The nanobody covered a mostly beta-strand surface on an RCK C-terminal domain-containing protein from Pedobacter. Its CDR2 lay across the face of the strands, while CDR3 followed their exposed edges and made backbone hydrogen bonds with them. All structures and binding effects here came from computation, not from measurement.

Target sequence: MEKQLAKYGVPAEGIVTKLYIQRNRNSQTPYAIFTYKLNNKIWMQEVINTNSSLQVGDTLMLLCAKTDPEIFKIE

Starting nanobody: QVQLVESGGGLVQPGGSLRLSCAASGFTISSYGMGWYRQAPGKQRELVARFFRNGEAFYADSVKGRFTISGDNAKNTVYLQMNSLKPEDTAVYYCNARPIAALGGISDERYWGQGTQVTVSS

Co-folded model of the target and the binder:
């Protein structure tokens, strides 16, 4: 676990706002975009949507570094 | 080794335009989350734009309608077109790359360029 997550990690709730598929000649990779609030700001990130298991509106449990909210773990 | 080199900054009058470039090496931009950040003197670094590979982008409210992020996979380069520039856009602009995490993973790796100065002044 990254030093900042170990020392400064706080829980946050991510909400999936968008899904998309990136297509290559030989493969397709599903992605999800999600947002979360921390430090009075809204943060936006993306994740590989393994097996297309996420839908818009789904929640993700996150551990985010309080000191640097763009460092996160998906629980 | 991952390397990002920004270019295209300079001095421009209000209302002018600049196009920033971020040449990437050591990875393929289509496999990473790409974005532009900026840092003005005495302020924290802030997100300007994120580029998503489905052709969509996210922009900070302060730049919407004026800035456009794009990518050229053949040149492995990300761009920021900045139009209608204002004095408050004065900052060092940084290109950013991050690996995209899987479900259950950690996203703590981020790579930054050295930055390119943009100054908007009469």

Residues are numbered sequentially along each chain, not by an antibody scheme. Each variant was built on, and compared with, the best design so far.

## Variant 1: Glu56 to Asp, Arg110 to Thr

Binder Glu56 in CDR2 formed a salt bridge with target Lys18, and Arg110 in CDR3 formed others with target Asp68 and Glu70. With both swapped, the design ranked about the same and was not kept. Asp56 preserved its bridge, while Thr110 made no lasting contact. New CDR2 packing may have offset the loss.

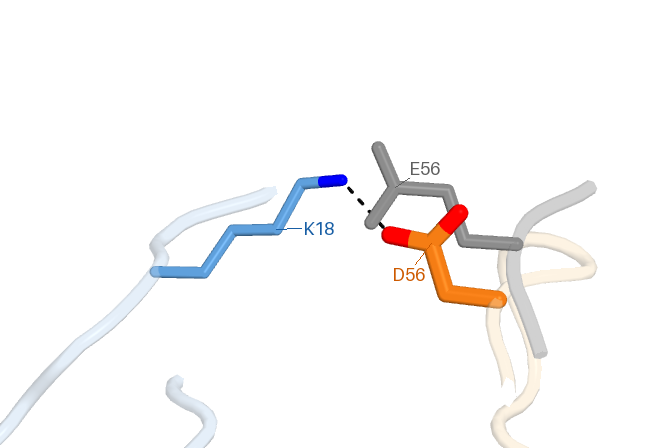
Glu56 to Asp beside target Lys18, with the old side chain gray, the new one orange and target residues blue. Dashes in these pictures mark polar contacts in a single prediction; some don't hold up in repeat predictions, and the text doesn't count them.

## Variant 2: Asp108 to Glu

Asp108 in CDR3 rested against target Ile71. Lengthening it left predicted affinity essentially unchanged, so Asp stayed. Glu108 hydrogen-bonded to the backbone of target Glu2 and Gln4, but binder Arg53 lost polar contacts, possibly canceling the gain.

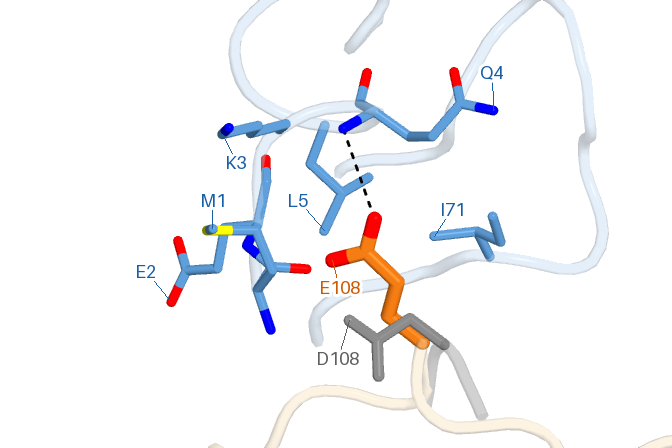
Asp108 to Glu near target Glu2, Gln4 and Ile71.

## Variant 3: Ser30 to Thr

The backbone of Ser30 in CDR1 hydrogen-bonded to target Gln22. The Thr variant ranked level with the start and was set aside. It kept that bond, which needs no particular side chain.

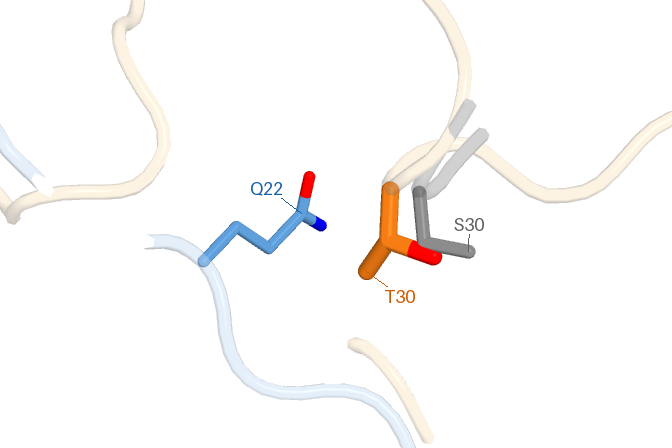
Ser30 to Thr beside target Gln22.

## Variant 4: Ser30 to Phe

The same serine, with its backbone bond to target Gln22, now became a large aromatic. By the model, binding was about as likely as before, and Ser remained. The bond survived and the ring added no contacts, suggesting room here but little to grip.

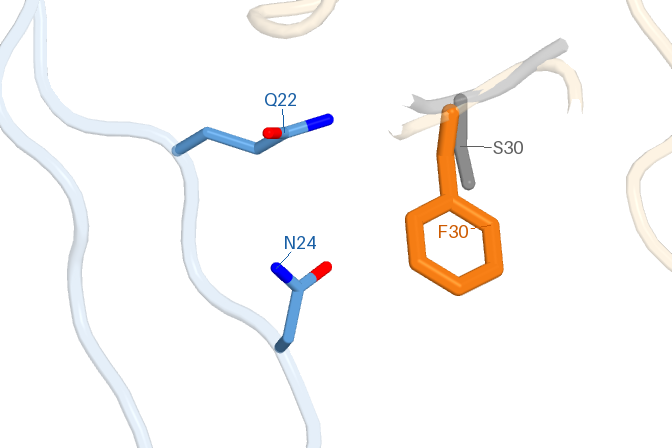
Ser30 to Phe near target Gln22 and Asn24.

## Variant 5: Asn54 to Pro

Asn54 in CDR2 leaned on target Tyr20. Proline was computed to be favorable, making this the best design so far.

Pro54 had no stable target contact, but its surroundings rearranged. The backbone of binder Phe52 gained a hydrogen bond to target Tyr20, binder Arg53 lost its bonds to target Tyr20 and Gln22, and binder Ser30 traded its backbone bond for packing against target Gln22 and a bond to target Asn24. Proline restricts the backbone, so it probably helped by shaping the loop.

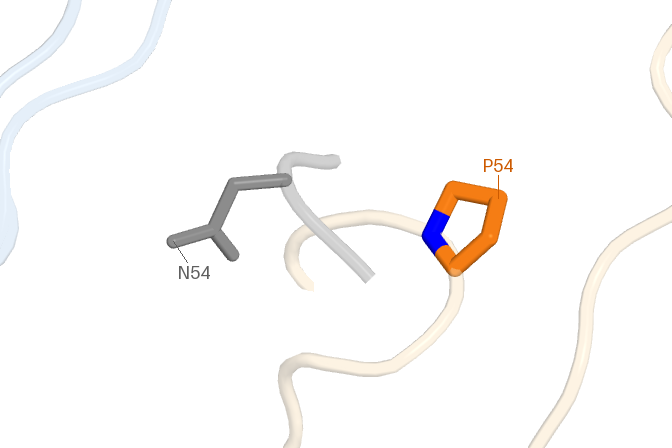
Asn54 to Pro, with the old binder laid onto the new pose and no target residue close enough to draw.

## Variant 6: Ser107 to Thr

Ser107 in CDR3 paired its backbone with that of target Phe72 and nestled against the residue. The Thr variant ranked far lower and was dropped. It kept the pairing and even added a bond to the backbone of target Glu70, though binder Ser30 and Arg50 lost hydrogen bonds. The branched side chain may have shifted the fit, but the local contacts did not explain so large a penalty.

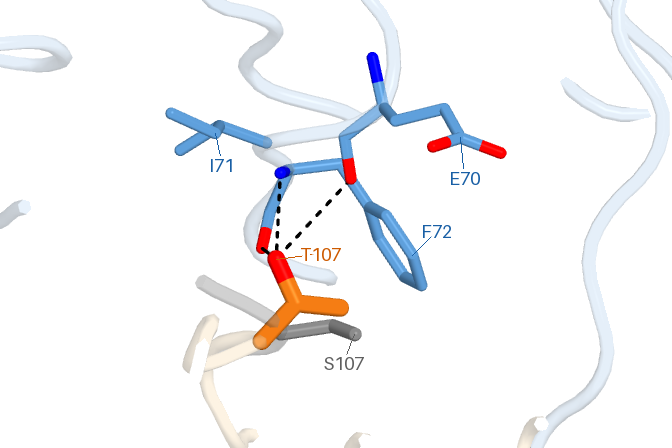
Ser107 to Thr beside target Glu70, Ile71 and Phe72.

## Variant 7: Ile106 to Ala

Ile106 in CDR3 lay against target Glu2 and Lys73. Predicted affinity was lower with Ala, so Ile was retained. Ala106 reached only Lys73, and binder Gly104 lost its backbone bond to target Ile74. Even charged residues offer carbon chains to pack against, and the larger Ile probably used them to steady the loop.

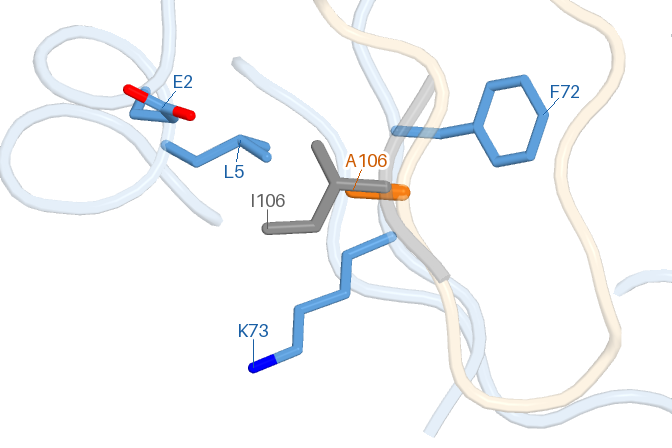
Ile106 to Ala near target Glu2, Leu5 and Lys73.

## Variant 8: Leu103 to Phe, Ser107 to Gly

In CDR3, Leu103 touched target Val47 and Leu54, while Ser107 paired with and pressed against target Phe72. The double swap was computed to be strongly unfavorable and was discarded. Phe103 exchanged Val47 for target Ile74, and Gly107 kept the backbone bond but lost the packing. A bulky ring, a looser backbone or both could have been responsible.

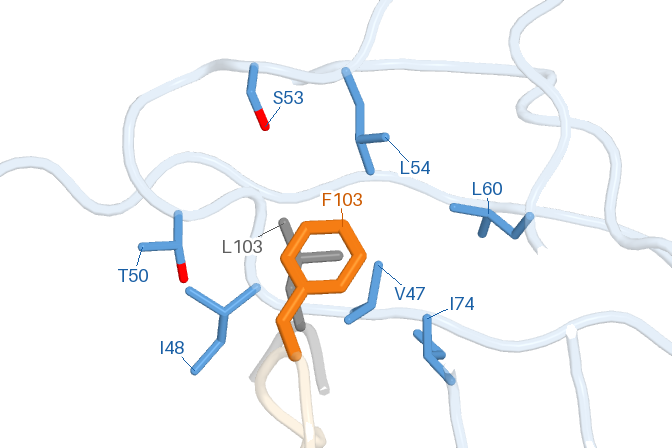
Leu103 to Phe among target Val47, Leu54 and Ile74.

## Variant 9: Tyr32 to Pro

Tyr32 in CDR1 only grazed target Glu46. With proline, the nanobody was much less likely to bind, by the model, and Tyr stayed. No reliable bound arrangement emerged. Since Tyr32 made so little contact, the swap plausibly disturbed the binder's own loop structure.

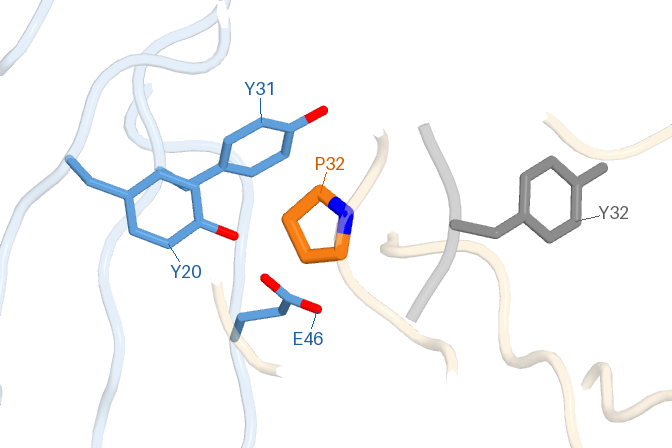
Tyr32 to Pro, laid onto the earlier design's pose, near target Tyr20, Tyr31 and Glu46.

## Variant 10: Leu103 to His

Binder Leu103, seated against target Val47 and Leu54, was swapped alone this time. Predicted affinity was far lower, and the swap was rejected. The model could not place the binder with confidence. A polar ring likely suited this greasy patch poorly, and its flat shape may also have mattered, as in the Phe-containing variant.

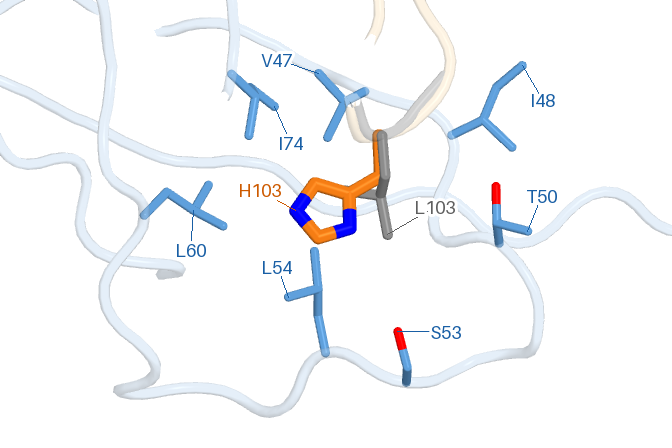
Leu103 to His near target Val47, Leu54 and Ile74.

## Variant 11: Ala101 to Pro

Ala101 in CDR3 made a backbone hydrogen bond with target Ile48. The proline variant ranked higher and became the best design so far. The bond persisted, as it can through proline's carbonyl, and the ring added contact with target Phe72. Binder Arg98 also regained a salt bridge to target Glu70. Extra nonpolar contact and a stiffer loop were the likely benefits.

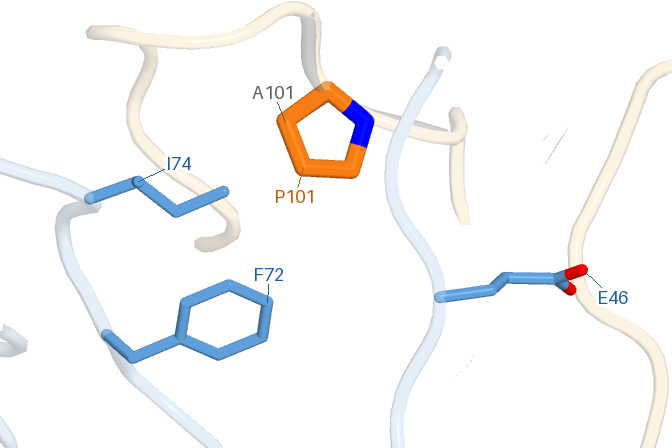
Ala101 to Pro near target Glu46, Phe72 and Ile74.

## Variant 12: Asp108 to Ser, Arg110 to Asn

By now binder Asp108 touched target Met1 and bonded to the backbone of target Glu2, while binder Arg110 bridged to target Asp68. Replacing both was computed to be unfavorable, so neither swap was kept. The new residues merely brushed Met1. Losing those polar links probably loosened this end of CDR3, though the two effects could not be separated.

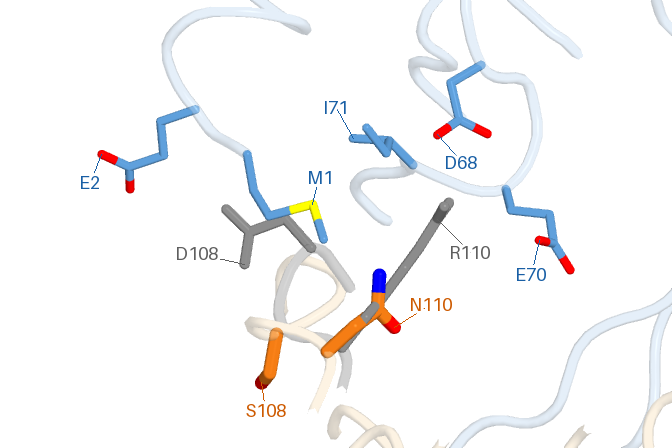
Asp108 to Ser and Arg110 to Asn near target Met1, Glu2 and Asp68.

## Variant 13: Phe58 to Leu, Ala102 to Ser

Phe58 in CDR2 sat against target Met44, and Ala102 in CDR3 skimmed target Val47, Ile48 and Ile74. Together the swaps raised predicted affinity, giving a new best design so far. Both new residues kept the same partners, and binder Phe52 lost its bond to target Tyr20, so the contacts did not explain the gain or show which swap supplied it.

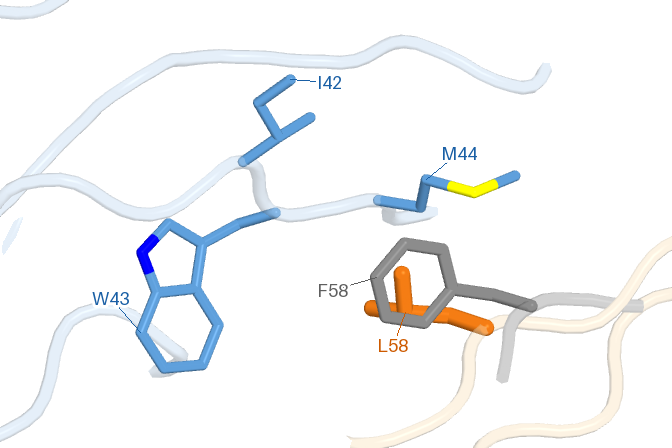
Phe58 to Leu beside target Ile42, Trp43 and Met44.

## Variant 14: Asp108 to Glu

Binder Asp108, still contacting target Met1 and Glu2, was lengthened in this newer background. The ranking hardly moved, and Asp was kept. Glu108 lay against target Glu2 and Ile71 without the hydrogen bond. Either acid seemed acceptable here.

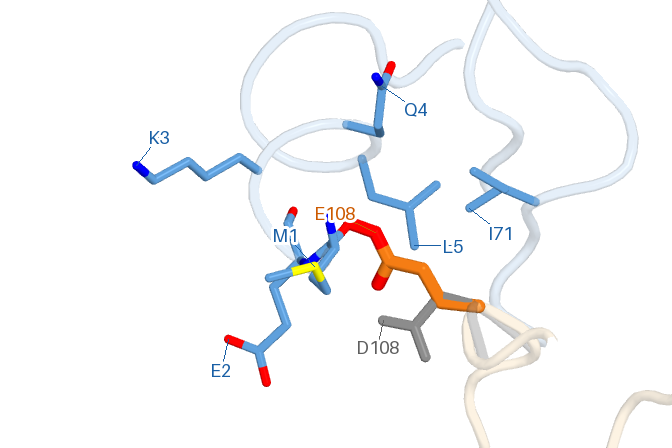
Asp108 to Glu near target Met1, Glu2 and Ile71.

## Variant 15: Ser102 to Ala, Ser107 to Thr

Binder Ser102 lightly touched target Val47, Ile48 and Ile74, and binder Ser107 paired with target Phe72. This variant was less likely to bind, by the model, and both serines stayed. Ala102 slipped away from Ile74, while Thr107 added a bond to the Phe72 backbone. Threonine was a suspect, given its earlier result alone, but Ala102 may have contributed.

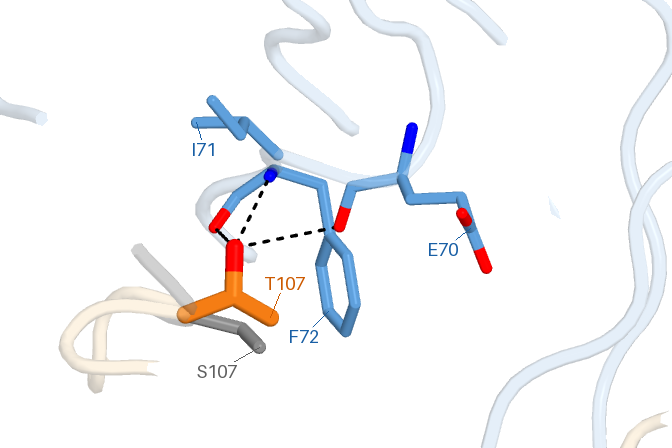
Ser107 to Thr near target Glu70, Ile71 and Phe72.

## Variant 16: Pro54 to Asn

Binder Pro54, which had no lasting target contact, was returned to Asn. The reversal ranked lower, so proline remained. Asn54 touched target Tyr20 again, but binder Ser30 reverted to its original backbone bond and binder Arg50 lost a salt bridge to target Glu70. This supported the idea that loop shape mattered more here than direct contact.

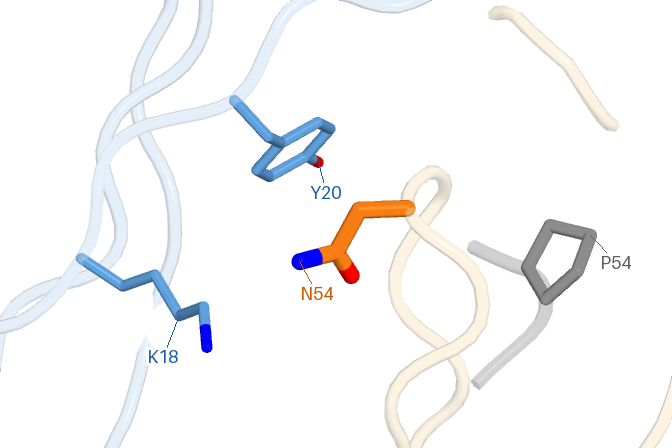
Pro54 to Asn near target Lys18 and Tyr20, with the old binder laid onto the new pose.

## Variant 17: Gly33 to Arg, Pro54 to Asn

Gly33 in CDR1 scarcely met target Glu46, and binder Pro54 stood clear of the target. Swapping both gave a much lower predicted affinity, and neither was adopted. Asn54 returned to target Tyr20, while Arg33 lay against Glu46 and bonded to target Gln45, which binder Arg50 released. The drop exceeded that for Asn54 alone, suggesting that Arg33 crowded the interface.

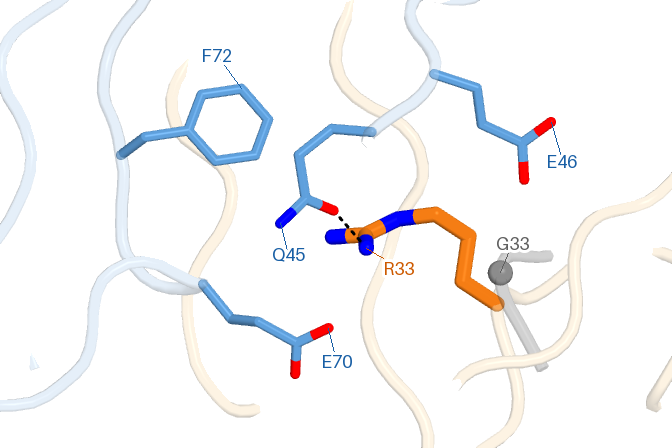
Gly33 to Arg near target Gln45, Glu46, Glu70 and Phe72.

## What this target wants

Variant 13 was the best overall, ranking far above the start with a confidently predicted interface. It carried Asn54 to Pro, Phe58 to Leu, Ala101 to Pro and Ala102 to Ser.

Final nanobody: QVQLVESGGGLVQPGGSLRLSCAASGFTISSYGMGWYRQAPGKQRELVARFFRPGEALYADSVKGRFTISGDNAKNTVYLQMNSLKPEDTAVYYCNARPIPSLGGISDERYWGQGTQVTVSS

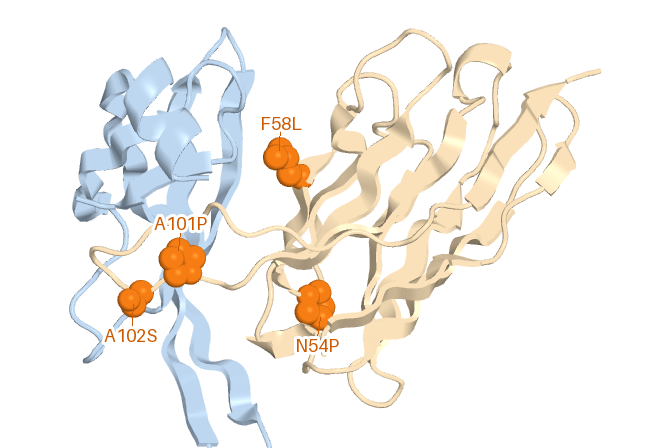
The final complex, with the target pale blue, the binder pale orange and side chains that differ from the start as orange spheres.

The predictions favored a CDR3 that followed the target's strand edges, with backbone bonds from binder Pro101 to target Ile48, Gly104 and Gly105 to target Ile74, and Ser107 to target Phe72. Around these, they favored aliphatic Leu103 against target Val47, sizable Ile106 against target Glu2 and Lys73, and small, unbranched serine at 107. Proline suited binder positions 54 and 101, and Leu58 and Ser102 were favored as a pair.

The binder's nonpolar Phe52, Leu58 and Ile100 covered the strand face around target Ile33, Met44 and Val47. Its Tyr37, Arg50 and Arg98 engaged target Glu70, and Glu56 met target Lys18. Of these, only 56 and 58 were varied. Binder position 30 was tolerant in the starting design, and 108 accepted either acid.

The predictions argued against Pro32, His103, Ala106, Thr107 and probably Arg33 in the binder, and against combining Phe103 with Gly107 or Ser108 with Asn110. They generally favored preserving loop shape and snug packing over adding hydrogen bonds.